Antibody substitutions against ferrous iron transport protein A

The target is ferrous iron transport protein A from Actinomycetes: MTHPVDLIRAVPLGTRMTVRRRIPGGFSDALGELIARSDDDCTVETRRGPVTIPLSEVSAAKQVPPPPPRRAPRRPPA

The starting antibody Fv, with heavy (HC) and light (LC) chains each numbered sequentially, is: VH: QVQLVQSGAEVKKPGASVKVSCKAFGYTFTDGFMHWVRQAPGQGLEWVGWIAPRSGQTRYAQKFQGRVTMTRDTSISTAYMELSRLRSDDTAVYYCARMPIGPTYSDYSYWGQGTMVTVSS VL: DIQMTQSPSSVSASVGDRVTIACQASQSISSNLNWYQQRPGKAPQLLIYKASSLASGVPSRFSGSGSGTDFTLTINSLQPEDFATYYCQQYDYLPFTFGGGTKLEIK

Folding the sequences together gives this model.
């Protein structure tokens, strides 16, 4: 068992994480709250919505600090 | 008002397939997950799986893996569940639902009216 | 898969009674448990999420408690509309699993 997968299985749901997935040609990172898990995958709630990552494809995982305070919404161009 | 409206009842023979639709109203369809849950007559609830409508990613309970396919059409805010190689013990009401999942979606619960699927020879 | 065991399978009670329903998980699920109410012929409705949090619009006579493996739903001062079937459901690990249900009947 890999260290990153053991972390994903052990942390409480809601833990803010970066989960790195192997993809063709490199890696992809999912940043956000761990909101679901199984023996075979995990789901991270990112800014762009939930992302499900097979645990067999995880190369790294870590807990991360809370996001910075939100900035005021920028105004759209006229 | 959030509302999930499902397609009508289906009667099928063993070995056939069924495709149930679930049209969403009153919220951003691409937020979160759409779950499918079934209930055989007089029995309890059984989770079939979910789809994340934004990405189309799915997870199925193992007992349905290989027989169920969940899809969606975001242009009409509609989710679908297709179950193939039907057998008599697939007779059930099939619900689409938004359900609590993790801290982010902890107070979300909206259920369709259910679709009765009857499988008989 | 995490097995959820509910007890009792049925209970008869009168309006005004206090009723408790138990749910036991086959492994620790922390507090990742929901309670649903299902009236005959209707879809389930959420009562309690995260073991003890009351869902929006649910009367305060409903409460949930427990963590780990042992959970309880309590209904204080039972009302006529509370005669239904109640299900617990865990969401700690996929697949999500439900208890077998507890049918609450009028005495």
């Amino acid at each position: 068992m890999t260290h990153p997968v053991d972390l994903i299985r052990a942390v409480p749901l809601g833990t803010r994480m970066t989960v790195r997935r192997r993809i063709p040609g490199g890696f992809s990172d999912a940043l956000g709250e761990l909101i679901a898990r199984s023996d075979d995958d995990c789901t991270v709630e990112t800014r762009r919505g939930p992302v499900t990552i097979p645990l067999s494809e995880v190369s790294a995982a870590k807990q991360v600090p809370p996001p910075p305070p939100r900035r005021a919404p920028r105004r759209p161009p006229a | 008002q959030v509302q999930l409206v499902q397609s009508g009842a289906e009667v099928k023979k063993p070995g056939a397939s069924v495709k149930v639709s679930c049209k969403a109203f009153g919220y951003t369809f691409t937020d979160g997950f759409m779950h499918w849950v079934r209930q055989a007559p007089g029995q309890g609830l059984e989770w079939v799986g979910w789809i994340a409508p934004r990405s189309g990613q799915t997870r199925y309970a193992q007992k349905f893996q290989g027989r169920v396919t969940m899809t969606r059409d975001t242009s009409i805010s509609t989710a679908y569940m297709e179950l193939s190689r039907l057998r008599s013990d697939d007779t059930a009401v099939y619900y689409c639902a938004r359900m609590p999942i993790g801290p982010t979606y902890s107070d979300y619960s909206y259920w369709g009216q259910g679709t009765m699927v009857t499988v008989s020879s | 898969d995490i097995q959820m065991t509910q007890s009792p399978s049925s209970v008869s009670a009168s309006v005004g009674d206090r009723v408790t329903i138990a749910c036991q998980a086959s492994q620790s699920i922390s507090s990742n448990l929901n309670w649903y109410q299902q009236r005959p012929g209707k879809a389930p409705q959420l009562l309690i999420y995260k073991a003890s949090s009351l869902a929006s619009g649910v009367p305060s006579r409903f409460s949930g408690s427990g963590s780990g493996t042992d959970f309880t739903l309590t209904i204080n001062s039972l009302q006529p509309e509370d005669f239904a079937t109640y299900y617990c459901q865990q969401y700690d690990y996929l697949p999500f699993t439900f208890g077998g249900g507890t049918k609450l009947e009028i005495k």

All structures and effects on binding described here are computed predictions, not measurements.

HC Tyr105 hydrogen-bonds to target Glu45 and rests against it. What would you anticipate from HC Y105F? Predicted binding declines, so the starting design remains the current lead. The variant has no reliable pose, but phenylalanine lacks only the hydroxyl, which suggests that the bond to the carboxylate matters here.

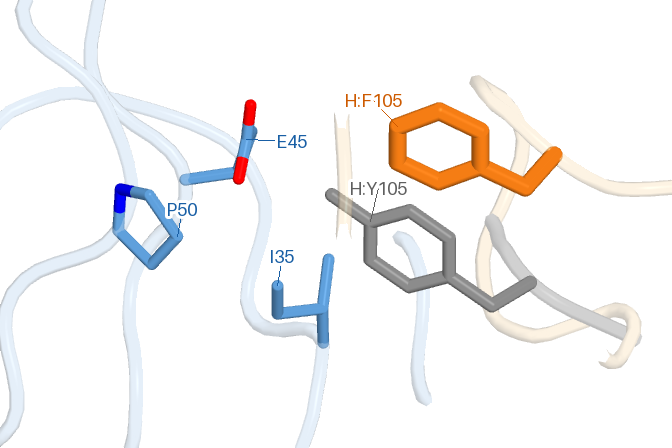
HC Y105F is shown with the old side chain in gray, the new one in orange, and target Ile35, Glu45 and Pro50 in blue. Each close-up shows one of several predicted models, with close polar atoms joined by dashes; the description keeps to bonds found in a majority of the models.

LC Tyr93 hydrogen-bonds to the backbone of target Arg9 and lies against target Arg37 and Ser38. Is LC Y93W a favourable change? Yes, the predicted gain is large, and this becomes the current lead. Tryptophan packs against all three residues and hydrogen-bonds to target Asp39, while LC Leu94 gains packing against target Arg37 and Ser38. The broader ring probably covers the arginine side chains better.

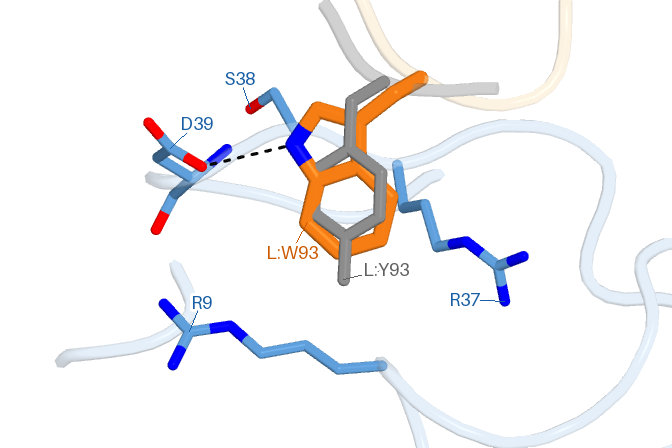
LC Y93W is shown with target Arg9, Arg37, Ser38 and Asp39.

LC Tyr91 touches target Leu13, while LC Trp93 and Leu94 share the patch around target Arg37. Is complex formation favoured or disfavoured by combining LC Y91R, W93Y and L94I? It is strongly disfavoured in the prediction. No dependable pose emerges. An arginine may sit poorly beside target Leu13, but this trial cannot separate the three effects.

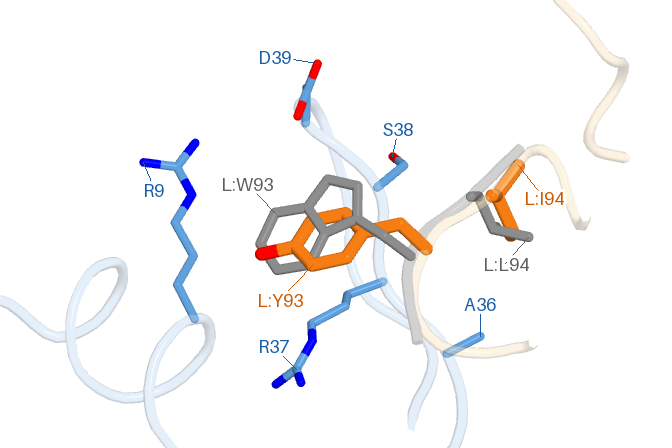
LC W93Y and L94I are shown with target Arg9, Arg37, Ser38 and Asp39.

HC Ala52 grazes target Pro50, HC Tyr105 bonds to target Glu45, and LC Asn32 just reaches target Leu13. Do HC A52F, HC Y105L and LC N32D together give the target a stronger partner? No, a far weaker one is predicted. The binder cannot be placed with confidence, so crowding by the phenylalanine or a charge beside target Leu13 remain only possible causes.

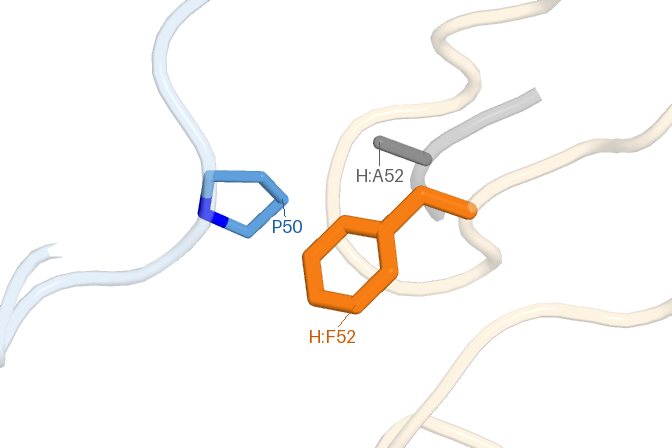
HC A52F is shown with target Pro50.

LC Trp93 covers target Arg9, Arg37 and Ser38 and bonds to target Asp39. Does LC W93S compromise binding? Yes, predicted binding suffers severely. The model finds no trustworthy arrangement, and serine is probably too small to replace the ring's packing.

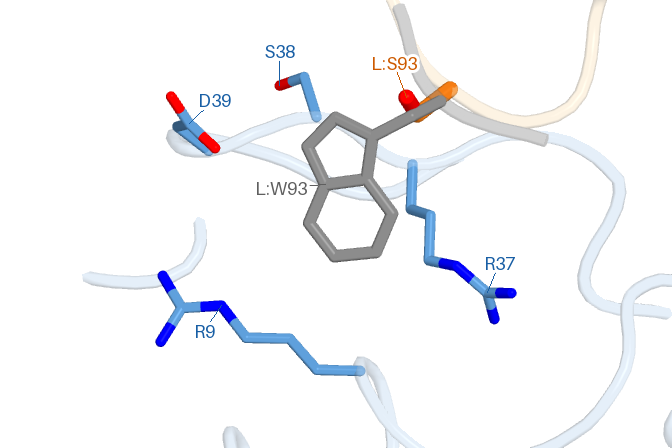
LC W93S is shown with target Arg9, Arg37, Ser38 and Asp39.

HC Tyr105 offers both ring and hydroxyl to target Glu45. What would you expect from HC Y105L alone? The model gives a decline. Leucine only brushes the glutamate and cannot hydrogen-bond through its side chain, a likely shortcoming it shares with phenylalanine.

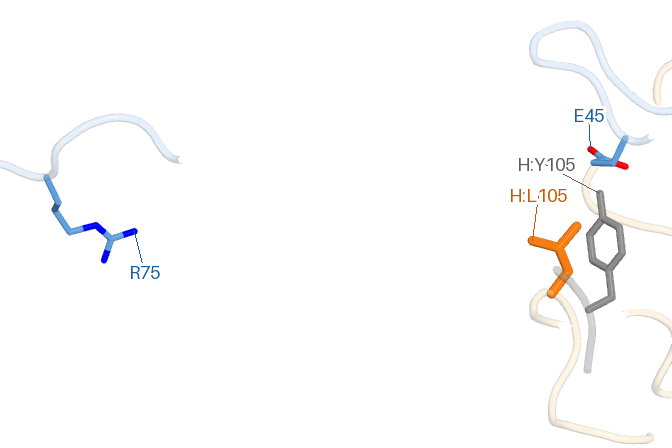
HC Y105L is shown with target Glu45 and Arg75.

In the current lead, HC Arg54 only skims target Arg48 and Gly49. Is HC R54Y favourable? No, it is predicted to be unfavourable. Tyrosine makes faint contact with target Arg48, and LC Asp92 loses a backbone hydrogen bond to target Arg37. The local contacts do not explain that loss on the other chain.

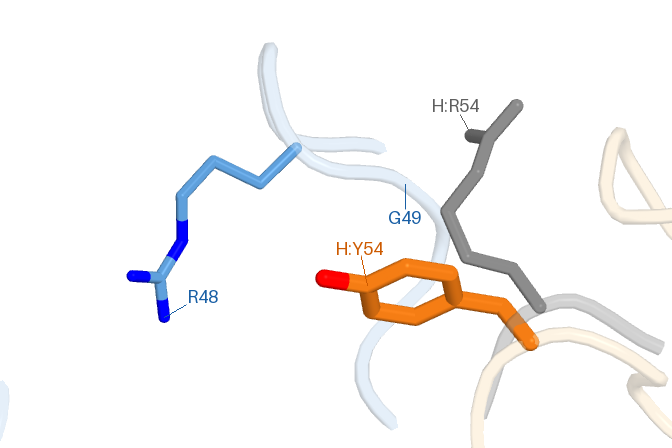
HC R54Y is shown with target Arg48 and Gly49.

HC Asp31 has no steady target contact, HC Arg59 hydrogen-bonds to target Ser38 and forms a salt bridge with target Asp41, and HC Pro103 rests on target Gly14. Do HC D31N, R59K and P103L together favour or disfavour the complex? They favour it in the prediction, and all three enter the current lead.

HC Asn31 still makes no steady contact, and HC Lys59 keeps the arginine's interactions. HC Leu103 retains target Gly14 and adds packing and a backbone hydrogen bond to target Glu33. HC Thr104 also gains a backbone bond to that glutamate, HC Gln57 and Ile101 settle against target Thr52 and Ile35 respectively, and LC Tyr91 loses its packing on target Leu13. Replacing proline frees a backbone NH, which may help, but this trial credits no single substitution.

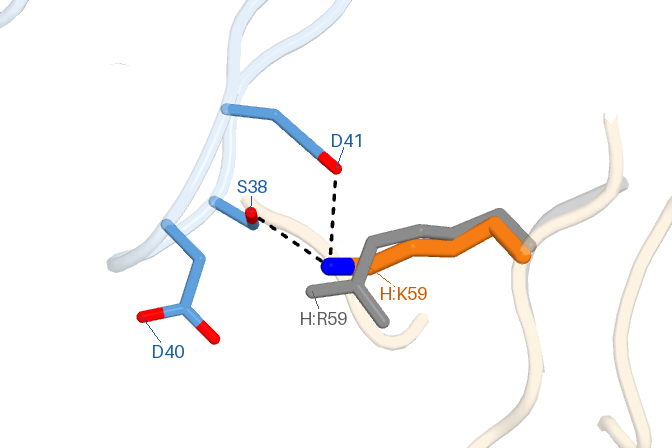
HC R59K is shown with target Ser38, Asp40 and Asp41.

LC Leu94 bonds backbone to backbone with target Arg37 and packs against target Arg37 and Ser38. Does LC L94T make a stronger partner? No, an equivalent one is predicted, so leucine stays. Threonine gives up the packing but keeps the backbone bond, which may be the more important contact.

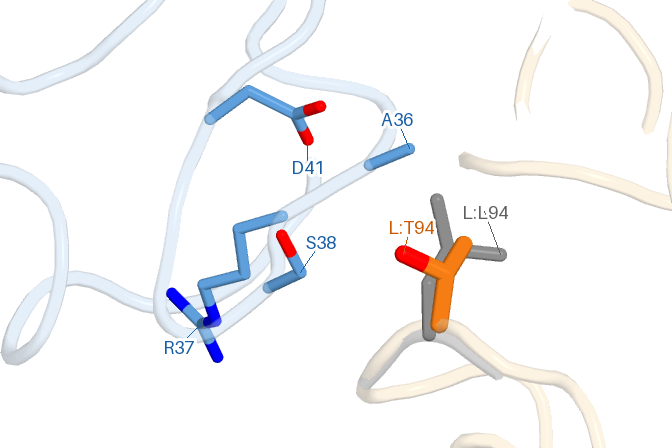
LC L94T is shown with target Ala36, Arg37, Ser38 and Asp41.

HC Arg54 now hydrogen-bonds to the backbone of target Arg48. Does HC R54Q compromise binding? No, predicted binding is about the same, and the current lead stands. Glutamine makes the same bond, suggesting that a flexible donor suffices without a positive charge.

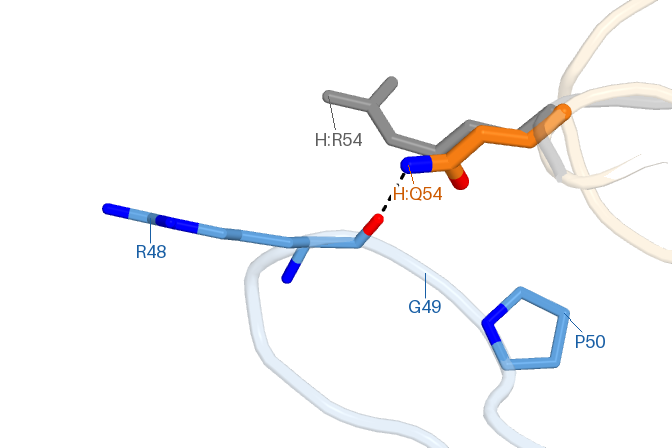
HC R54Q is shown with target Arg48, Gly49 and Pro50.

LC Trp93 still contacts target Arg9, Arg37, Ser38 and Asp39. What would you anticipate from LC W93S with the HC substitutions in place? A steep decline is predicted. There is no reliable pose, so the added HC contacts apparently cannot make up for the missing ring.

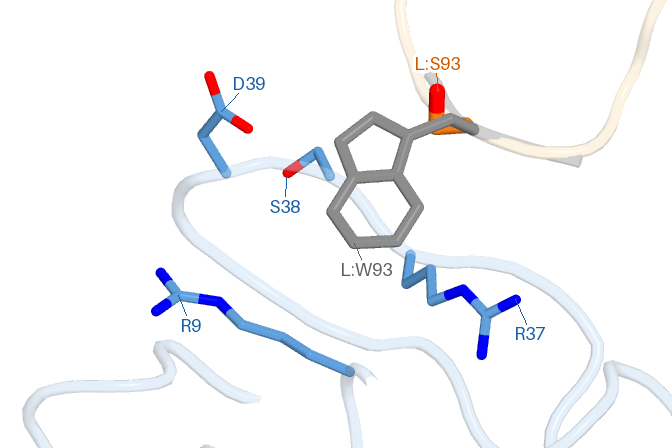
LC W93S is laid onto the earlier design's pose beside target Arg9, Arg37, Ser38 and Asp39.

HC Gly102 lightly touches target Glu33 and Ile35, while target Arg37 forms a salt bridge with LC Asp92 and a backbone bond with LC Leu94. Is the combination of HC G102Y, LC D92F and LC L94D favourable? No, it is predicted to be highly unfavourable. With the pose uncertain, a lost salt bridge, added bulk at the glycine and a misplaced carboxylate are all plausible causes.

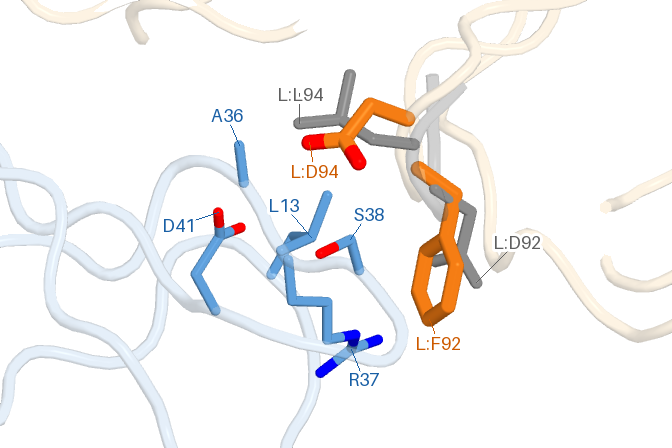
LC D92F and L94D are laid onto the earlier design's pose beside target Leu13, Arg37, Ser38 and Asp41.

HC Leu103 packs against target Gly14 and Glu33, and its backbone bonds to the latter. Is complex formation favoured or disfavoured by HC L103Y? Neither, according to the model, and leucine is kept. Tyrosine preserves only the backbone bond, so side-chain packing here seems to count for little.

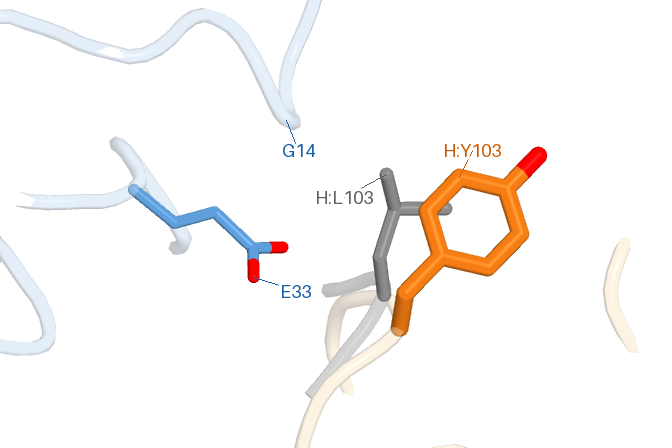
HC L103Y is shown with target Gly14 and Glu33.

LC Trp93 spans target Arg9, Arg37 and Ser38 and bonds to target Asp39. Does the reversion LC W93Y give a stronger partner than the current lead? No, the two are predicted to be about equal, and tryptophan stays. Tyrosine covers the same three residues and bonds to the backbone of target Arg9, although LC Leu94 loses packing against target Arg37. Tryptophan's earlier advantage therefore appears to depend on the rest of the binder.

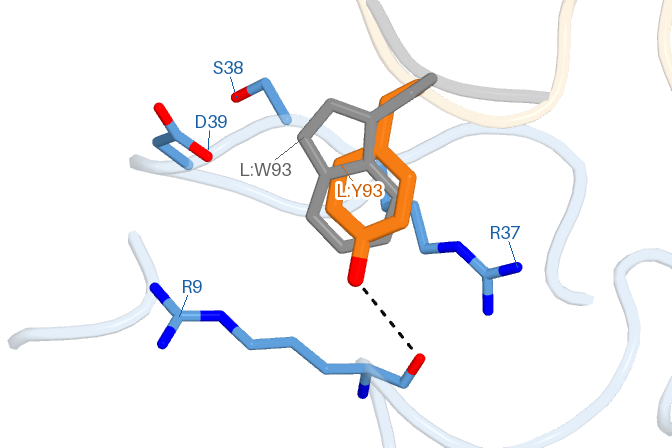
LC W93Y is shown with target Arg9, Arg37, Ser38 and Asp39.

LC Asn32 makes only glancing contact with target Leu13. Does LC N32I compromise binding? No, it strengthens predicted binding and joins the current lead. Isoleucine also just grazes target Leu13, but HC Gly102 gains a backbone-to-backbone bond with target Ile35. HC Leu103 and Thr104 lose packing against target Glu33 and Glu45 respectively, and LC Trp93 loses its bond to target Asp39. A nonpolar neighbour may suit target Leu13, though these mixed changes do not clearly explain the gain.

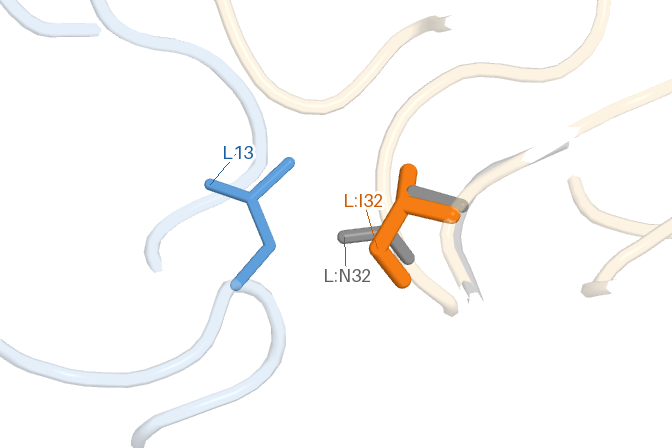
LC N32I is shown with target Leu13.

HC Leu103 touches target Gly14 and bonds through its backbone to target Glu33. What would you expect from the reversion HC L103P? Essentially no change is predicted, so leucine remains. Proline lies against target Leu13 and Gly14, HC Thr104 trades its backbone bond to target Glu33 for packing, and HC Tyr105 loses its contacts with target Glu45. The new packing may offset the lost bonds.

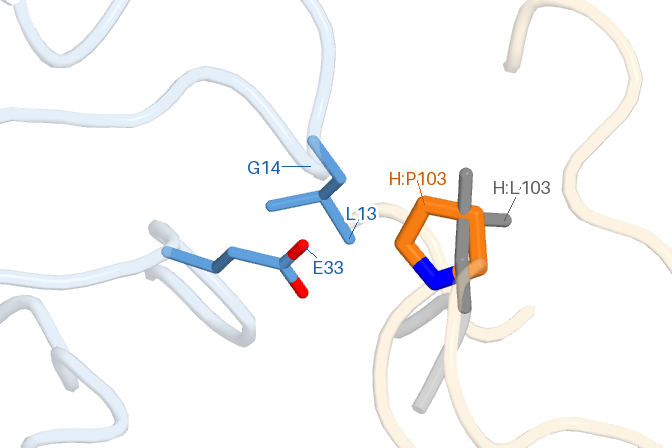
HC L103P is shown with target Leu13, Gly14 and Glu33.

LC Trp93 lies across target Arg9, Arg37 and Ser38. Is LC W93D a favourable change? No, the predicted loss is large, and the variant has no dependable pose. Aspartate might seem a match for two arginines but, like serine, it probably offers too little surface where tryptophan and tyrosine supply a ring.

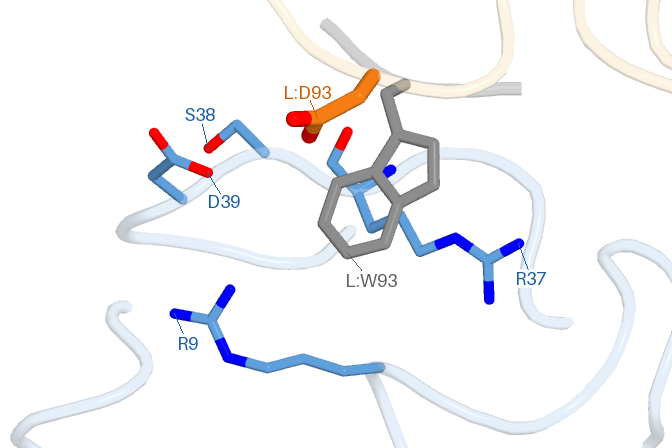
LC W93D is laid onto the earlier design's pose beside target Arg9, Arg37, Ser38 and Asp39.

The best design overall carries HC D31N, R59K and P103L with LC N32I and Y93W, and is predicted to bind far better than the start, with a confidently modelled interface. Its sequence is: VH: QVQLVQSGAEVKKPGASVKVSCKAFGYTFTNGFMHWVRQAPGQGLEWVGWIAPRSGQTKYAQKFQGRVTMTRDTSISTAYMELSRLRSDDTAVYYCARMPIGLTYSDYSYWGQGTMVTVSS VL: DIQMTQSPSSVSASVGDRVTIACQASQSISSILNWYQQRPGKAPQLLIYKASSLASGVPSRFSGSGSGTDFTLTINSLQPEDFATYYCQQYDWLPFTFGGGTKLEIK

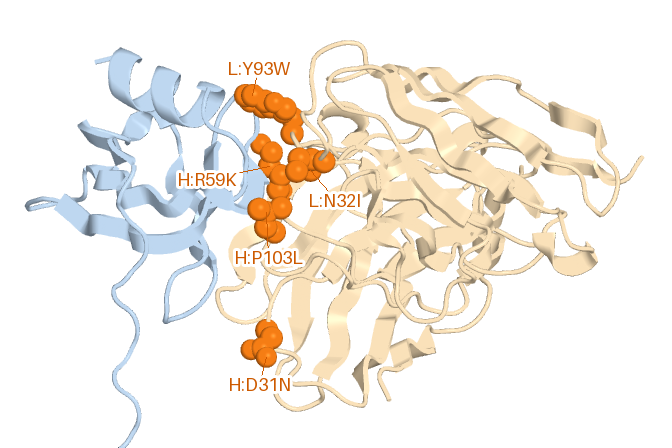
The final complex is shown with the target in pale blue, the binder in pale orange, and side chains that differ from the start as orange spheres.

The predictions favour a large aromatic at LC 93 over target Arg9, Arg37 and Ser38. Beside it, LC Asp92 pairs with target Arg37, and LC 94 supplies a backbone bond as either leucine or threonine. Isoleucine is preferred to asparagine at LC 32. Lysine or arginine at HC 59 meets target Asp41, with the final lysine also reaching target Asp40, and arginine or glutamine serves at HC 54.

In the final model, HC residues 101 to 105 run along target Ile35, Glu33 and Glu45. HC 103 accepts leucine, tyrosine or proline, whereas HC 105 does best with tyrosine, although its bond is not needed in every setting. HC Phe33, Trp50 and Gln57 add contacts but are untested. The predictions argue against small polar or acidic residues at LC 93, phenylalanine or leucine at HC 105, and tyrosine at HC 54. Bulk at HC 52 or 102, new charges at LC 32, 91 or 94, and loss of LC Asp92 are suspect, but appear only in combinations.